Side-chain mutations in a minibinder against an Actinomycetes transcriptional regulator

The target was a transcriptional regulator from Actinomycetes, with the sequence: MVLKRRQTYRDTLREIAAGDYGLITLRDAEALGVPAVEVRKLASRGFLERVGHGLYRDPTIPPSDMDQFAWAARAVGDDAYLMGESVLAMHNLGFVNPARITVGTPRRVWRALPAVIHAVTRKLPPDALTVEEGVAQTTIYQALIDCLPTVMTSRLRDAVTEAGRRGLLTKREQSALRARISRRSTEMTR

The starting minibinder had the sequence: ETFFEEALKEFKEEVKKDGDASIAKVLKAYKKFRIKYGGYFSEEEREKFEKELQKILKEFREKKKR

Backbone model:
């Protein structure tokens, strides 16, 4: 009985980690029937590495170029999502290279976060949120809207064109974004 | 209809889509709908959603035993 229950916990944790770049949160473990104490026991024994508040990594999962993005979203919170230039960077759009990873969260985070993370408290409608490549994030349309105040016109236009080419934006979305980009450019040269 | 009711309905439909959903498919669906709708859940609604997830996983484990 006890051995079967531990086998089930281990199998569940492996499934969580396999689907999330090796990452396991205590909330996800508990939601799937694994007590937090079991996760902490594995960490204390060296089978998991603690990489944030209530956040662990299974080191048997191979490294990925997406690790920083996946980690940053989970480090902020269970409902947090990649946003802004970081979505563009993850998708190789617009030739952006932000110094920090920007993460939105519907609920304010009061604890200190690693300096590389820029957390923004913000609640978005369901249609603006998705999971791409296993990473919680805004849609590309929403990311481009969010980048309007800060990203150069030429990079925004390149991102729209390339995302359109890849089928990541509808024709309607492309037209709406181009109109917004042009409106911003007119206002900036006034 | 509330975002919780909409999320739960869509989650259950996603899990049932091909009939032989794996634990990996259930987890992927759970994560997707939690991200899209979870910012609107009360803590009570979040707990209900997690209980539905646990029921589905229990059913899969009981069937897999056969």
């Amino acid at each position: 009985m006890v051995l079967k229950r531990r086998q089930t916990y281990r199998d569940t944790l492996r499934e969580i980690a396999a689907g999330d770049y090796g990452l396991i949160t205590l909330r996800d473990a508990e939601a799937l029937g694994v007590p937090a104490v079991e996760v902490r026991k594995l960490a204390s024994r060296g089978f998991l590495e603690r990489v944030g508040h209530g956040l662990y990594r299974d080191p048997t999962i191979p490294p990925s170029d997406m690790d920083q993005f996946a980690w940053a979203a989970r480090a902020v919170g269970d409902d947090a999502y990649l946003m802004g230039e970081s979505v563009l960077a993850m998708h190789n759009l617009g030739f952006v290279n932000p110094a920090r990873i920007t993460v939105g969260t519907p609920r304010r985070v009061w604890r200190a976060l690693p300096a590389v993370i820029h957390a923004v408290t913000r609640k978005l409608p369901p249609d603006a949120l998705t999971v791409e490549e296993g990473v919680a994030q805004t849609t590309i349309y929403q990311a481009l809207i969010d980048c309007l105040p800060t990203v150069m016109t030429s990079r925004l236009r390149d991102a729209v064109t390339e995302a359109g080419r890849r089928g990541l934006l509808t024709k309607r979305e492309q037209s709406a974004l181009r109109a917004r980009i042009s409106r911003r450019s007119t206002e900036m040269t006034r | 209809e509330t975002f919780f009711e909409e999320a739960l309905k869509e989650f259950k439909e996603e899990v049932k889509k091909d009939g032989d959903a794996s634990i990996a498919k259930v987890l992927k669906a759970y994560k997707k709908f939690r991200i899209k709708y979870g910012g609107y859940f009360s803590e009570e609604e979040r707990e209900k959603f997690e209980k539905e997830l646990q029921k589905i996983l229990k059913e899969f484990r009981e069937k897999k035993k056969r």

All structures and outcomes described here were computed, and none was measured in an assay.

The first mutant carried A24Y, in the binder's second helix, where Ala24 only grazed the target's Glu15. Benchmarked against the starting design, it ranked higher for predicted binding. Tyr24 packed on the target's Gly19, and the binder's Lys31 gained a salt bridge with the target's Asp28. Glycine leaves room for a large neighbour, so the ring probably covered surface that alanine could not reach. This mutant became the working design.

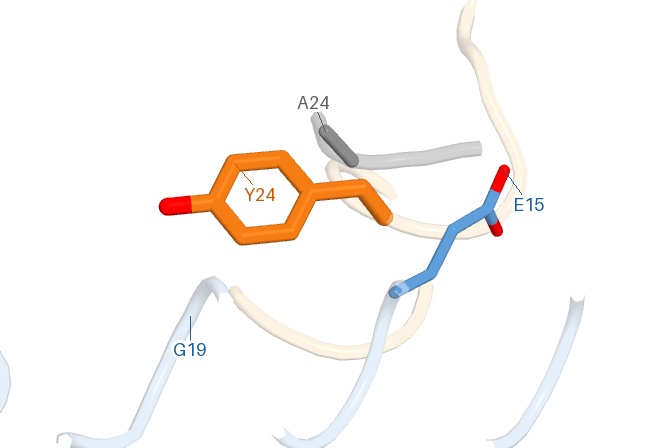
A24Y near the target's Glu15 and Gly19, with the old side chain in gray, the new one in orange and target residues in blue. Dashes in these pictures mark polar contacts in a single prediction; some don't hold up in repeat predictions, and the text doesn't count them.

Y37H, further along the same helix, replaced a tyrosine that packed on the target's Pro126. According to the prediction, the mutant bound far worse than the working design. His37 still touched Pro126, although the binder's Phe3 no longer did. The smaller, more polar ring may have been a poorer partner for proline.

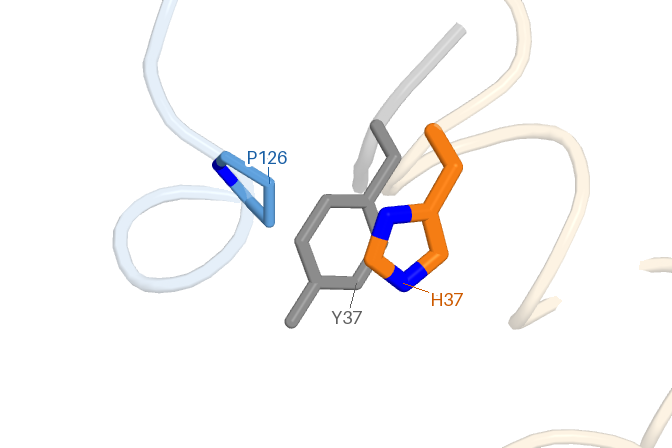
Y37H beside the target's Pro126.

In the third helix, L53Q altered a leucine that brushed the target's Ala31. With it introduced, the predicted affinity held steady, and the working design was retained. Gln53 made equally faint contact, suggesting that leucine had contributed little there.

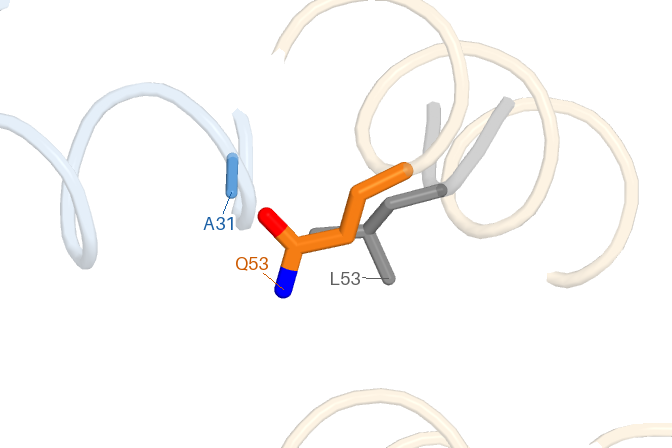
L53Q beside the target's Ala31.

The next mutant combined Y24R and K31L. Tyr24 had rested on the target's Gly19, while Lys31 had formed salt bridges with its Asp20 and Asp28, close to the like charge of its Arg74. The pair ranked about level with the working design for predicted binding and was not kept. Arg24 formed a salt bridge with the target's Glu15, and Leu31 lightly touched Arg74 and Val131. The new ion pair and the relief of repulsion may have offset the lost contacts.

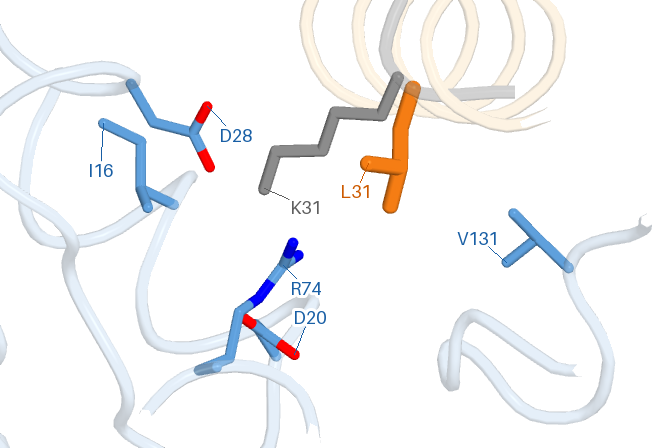
K31L among the target's Ile16, Asp20, Asp28, Arg74 and Val131.

R61W changed an arginine late in the third helix that made only marginal contact with the target's Leu32. The mutant was predicted to bind far worse than the working design. Trp61 packed on the target's Thr8, while the binder's Lys31 lost its salt bridge and its Arg46 left the target's Arg107. The contacts did not readily explain so large a loss, though a flexible, polar side chain may suit this site better than a hydrophobic one.

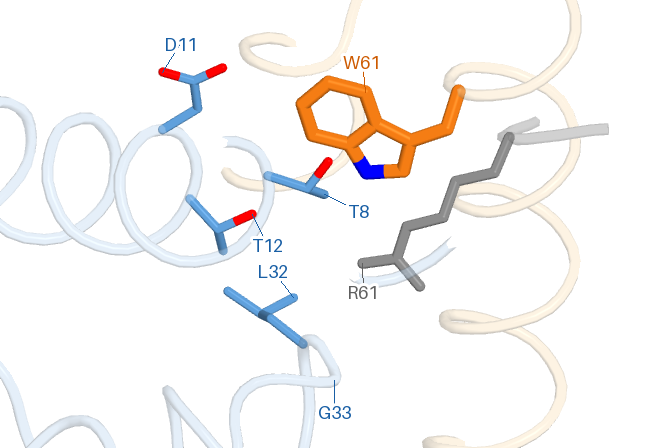
R61W near the target's Thr8, Thr12 and Leu32.

K32E reversed the charge of a second-helix lysine that lay against the target's Val131. With this mutation, the computed affinity fell. Glu32 kept the contact with Val131, so the cause may have been electrostatic, since the helix faced several target aspartates that could disfavor added negative charge.

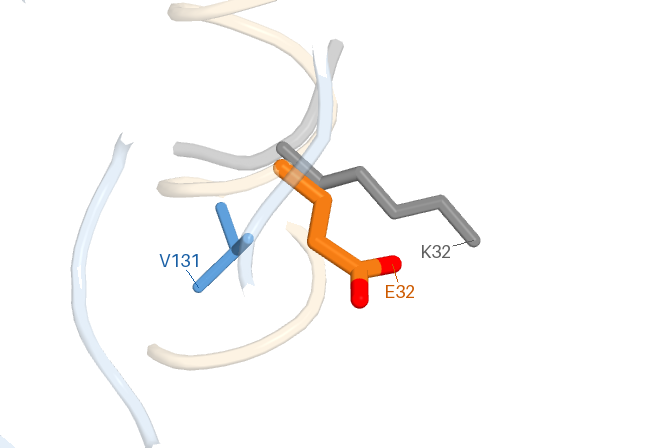
K32E beside the target's Val131.

F3H, in the first helix, replaced a phenylalanine that packed on the target's Pro126. Against the working design, it ranked about equally for predicted binding and was not adopted. His3 preserved the contact, so this side of the proline appeared more tolerant of a polar ring than the side facing Tyr37.

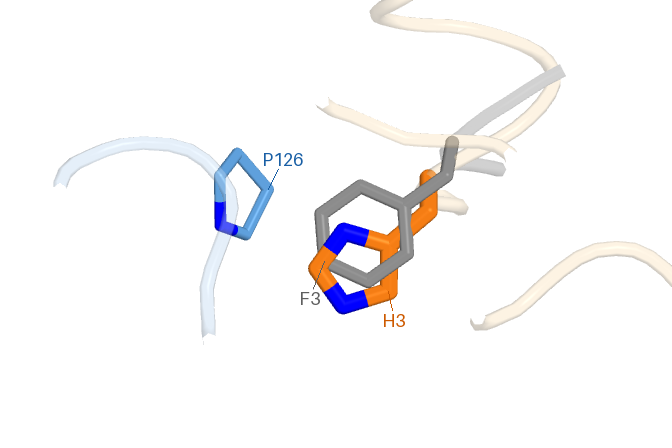
F3H beside the target's Pro126.

I35L and L53F were introduced together. In the second helix Ile35 had packed on the target's Asp79 and Ala136, and in the third Leu53 had scarcely reached its Ala31. The prediction had this mutant binding better than the working design. Leu35 packed on Tyr81 and Ala136, exchanging a charged neighbour for an aromatic one, and Phe53 settled against Ala31. The binder's Tyr24 also gained contacts with the target's Thr12 and Ile16. Better nonpolar packing was a plausible cause, but neither mutation could be credited alone. Both joined A24Y in the new working design.

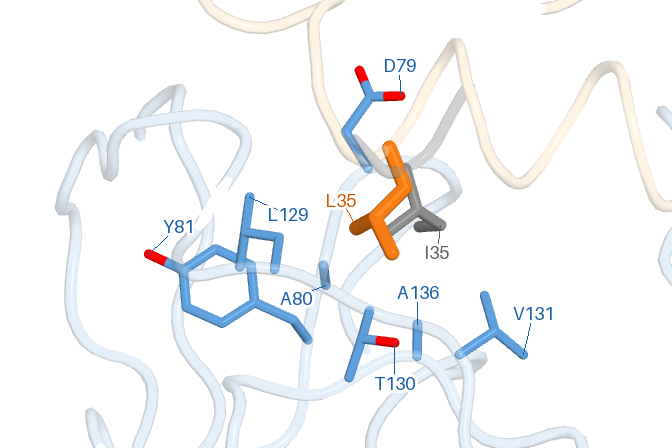
I35L among the target's Asp79, Tyr81, Val131 and Ala136.

F41L lay in the loop after the second helix, where the backbone of Phe41 was hydrogen-bonded to the target's Arg107. The modelled affinity was essentially unchanged, and the mutation was not kept. Leu41 retained only a glancing contact with Arg107, implying that neither the ring nor that bond was essential.

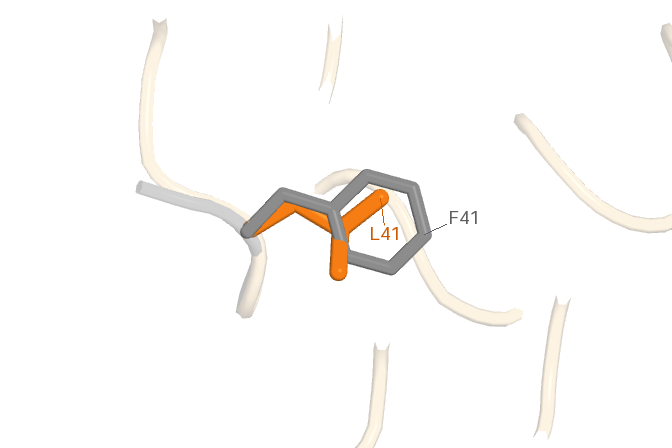
F41L, with no target residue close enough to be drawn.

Y40E replaced a tyrosine at the end of the second helix that packed on the target's Lys123 and Leu124 and hydrogen-bonded to the Leu124 backbone. The mutant ranked below the working design for predicted binding. Glu40 merely grazed the target's Pro126, and the binder's Lys36 lost its hydrogen bonds to the backbone of Pro126 and Leu129. The ring probably held this target loop in a way that a short acidic side chain could not.

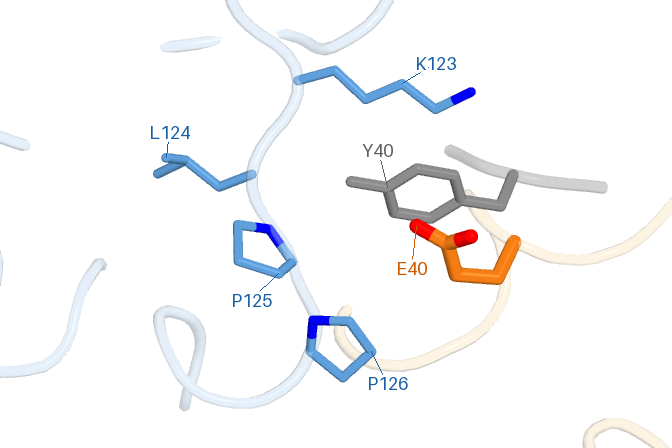
Y40E beside the target loop from Lys123 to Pro126.

K36I altered that lysine, which both packed on the target's Pro126 and Leu129 and hydrogen-bonded to their backbone. It was predicted to bind worse than the working design. Ile36 kept the packing but made neither bond, and the binder's Tyr40 lost its bond to the target's Leu124. Nonpolar contact alone seemed insufficient where lysine had also offered an amino group to backbone carbonyls.

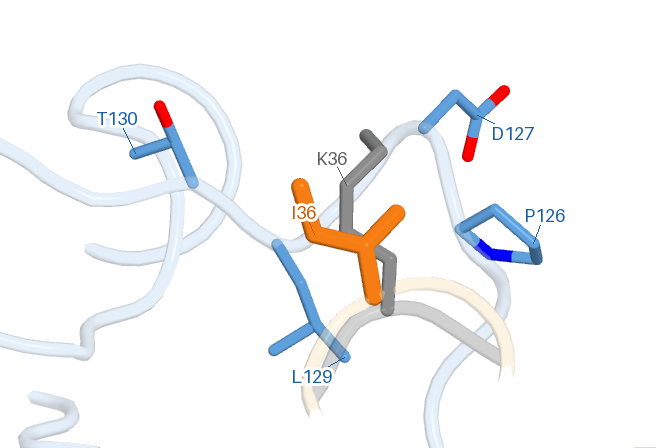
K36I beside the target's Pro126 and Leu129.

I23V and L27F were paired early in the second helix, where Ile23 packed on the target's Leu32, and Leu27 on its Asp28 and Leu32. With both introduced, the predicted affinity dropped. Val23 barely reached Leu32, while Phe27 kept leucine's partners. The binder's Tyr24 lost the target's Ile16, and its Lys28 lost the target's Gly19. Either the shorter valine or the bulkier phenylalanine could have unsettled this patch.

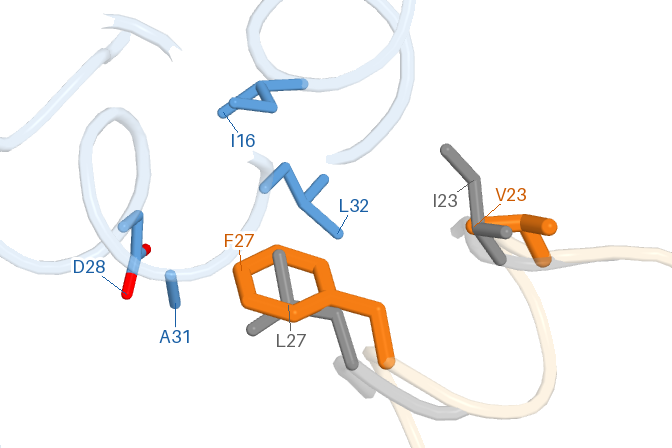
I23V and L27F near the target's Ile16, Asp28, Ala31 and Leu32.

L27F was then combined with F41L, replacing the leucine on the target's Asp28 and Leu32 and the loop residue bonded to its Arg107. Compared with the working design, the mutant ranked far lower for predicted binding. Leu41 made no stable contact. Phe27 additionally reached the target's Ile16, while the binder's Tyr24 shifted from Thr12, Glu15 and Leu32 to Gly19. Because F41L alone had been neutral, the likelier cause was Phe27 crowding Tyr24.

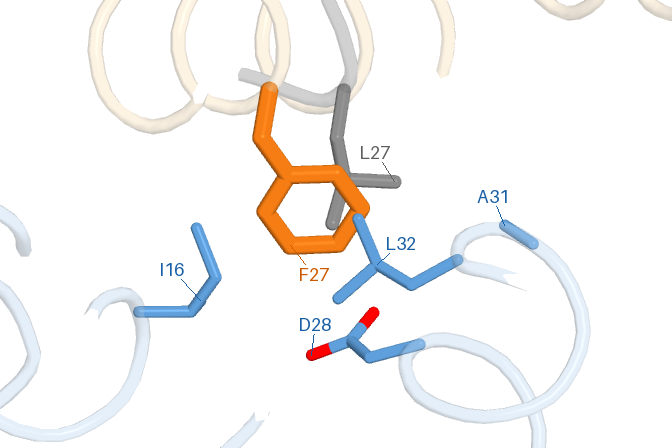
L27F among the target's Ile16, Asp28, Ala31 and Leu32.

Another mutant joined L27N to Y37F, changing the same leucine and the tyrosine on the target's Pro126. In the prediction it bound no differently from the working design, which was retained. Asn27 hydrogen-bonded to the target's Asp28 and still packed on Leu32, and Phe37 stayed on Pro126. Unless the two effects cancelled, position 27 accepted a polar residue of roughly leucine's size, and position 37 needed its six-membered ring more than its hydroxyl.

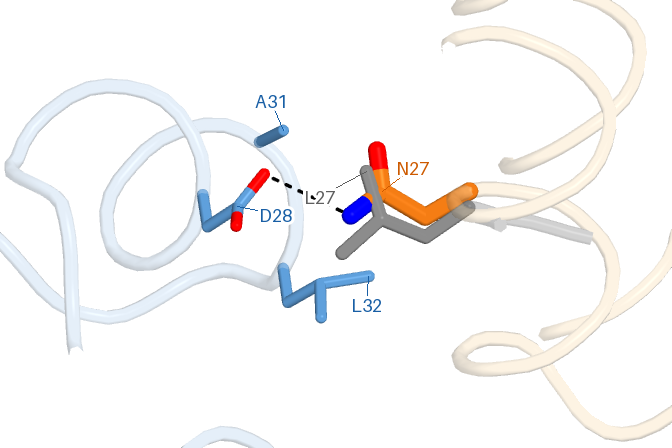
L27N near the target's Asp28, Ala31 and Leu32.

K51R and R61L both lay in the third helix. Lys51 had no lasting contact with the target, whereas Arg61 now hydrogen-bonded to the backbone of the target's Leu32. With the pair introduced, the expected affinity declined. Neither new residue held a contact, and the binder's Tyr24, Lys28 and Lys36 each lost an interaction. Loss of the arginine's bond was the more plausible cause, in keeping with R61W, although K51R was not tested alone.

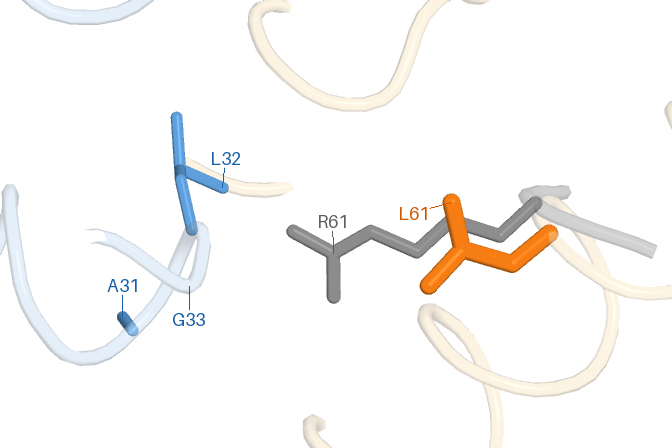
R61L near the target's Ala31, Leu32 and Gly33.

L27F was also paired with K65A, changing the leucine on the target's Asp28 and Leu32 and a tail lysine that did not consistently touch the target. This mutant ranked far below the working design for predicted binding. Ala65 likewise made no contact. Phe27 again reached the target's Ile16, while the binder's Tyr24 lost Thr12 and Ile16 and its Lys28 lost the bond to Gly19. L27F was never isolated, but its poor showing with three different partners suggested that the ring was too bulky here.

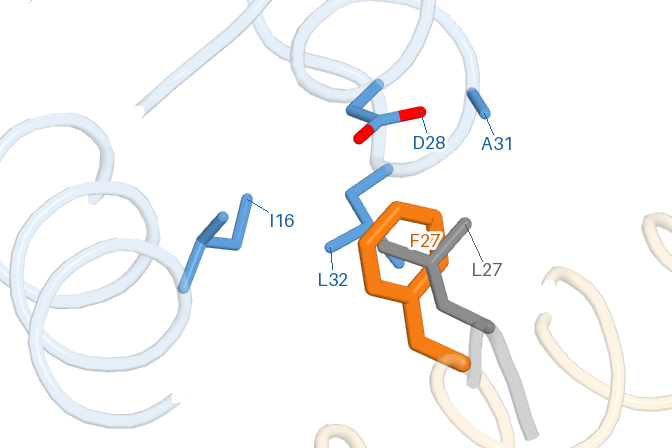
L27F beside the target's Ile16, Asp28, Ala31 and Leu32.

The best design overall carried A24Y, I35L and L53F. It ranked above the starting design for predicted binding, and its interface was modelled with confidence. Its sequence was: ETFFEEALKEFKEEVKKDGDASIYKVLKAYKKFRLKYGGYFSEEEREKFEKEFQKILKEFREKKKR

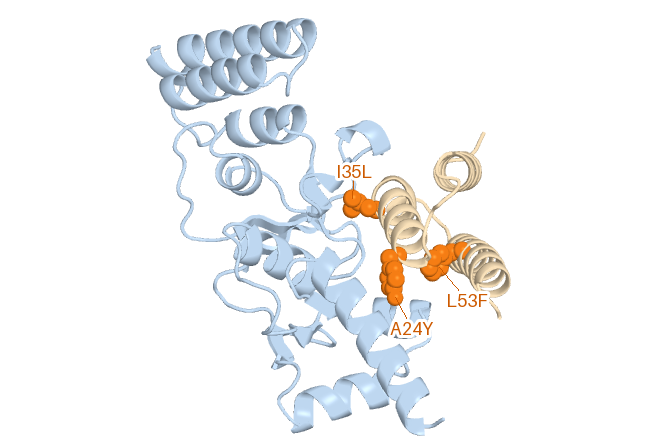
The final complex, with the target in pale blue, the binder in pale orange and the side chains that differ from the start as orange spheres.

Taken together, the predictions favored a binder whose second helix carried most of the interface. At one end, they favored tyrosine at position 24 over the target's Thr12, Glu15 and Ile16, with Ile23 and a leucine-sized residue at 27 against the target's Leu32. Leu35 on the target's Tyr81 and Ala136 and Phe53 on its Ala31 were favored as a pair. At the other end, the target's stretch from Lys123 to Leu129 was best served by a lysine at 36 and a tyrosine at 40, both able to pack and to bond with its backbone, and by tyrosine or probably phenylalanine at 37. Arginine was preferred at 61, beside the backbone of the target's Leu32, while positions 3 and 41 tolerated the substitutions tried. The predictions argued against phenylalanine at 27, histidine at 37, glutamate at 32 or 40, and hydrophobic replacements for Lys36 or Arg61.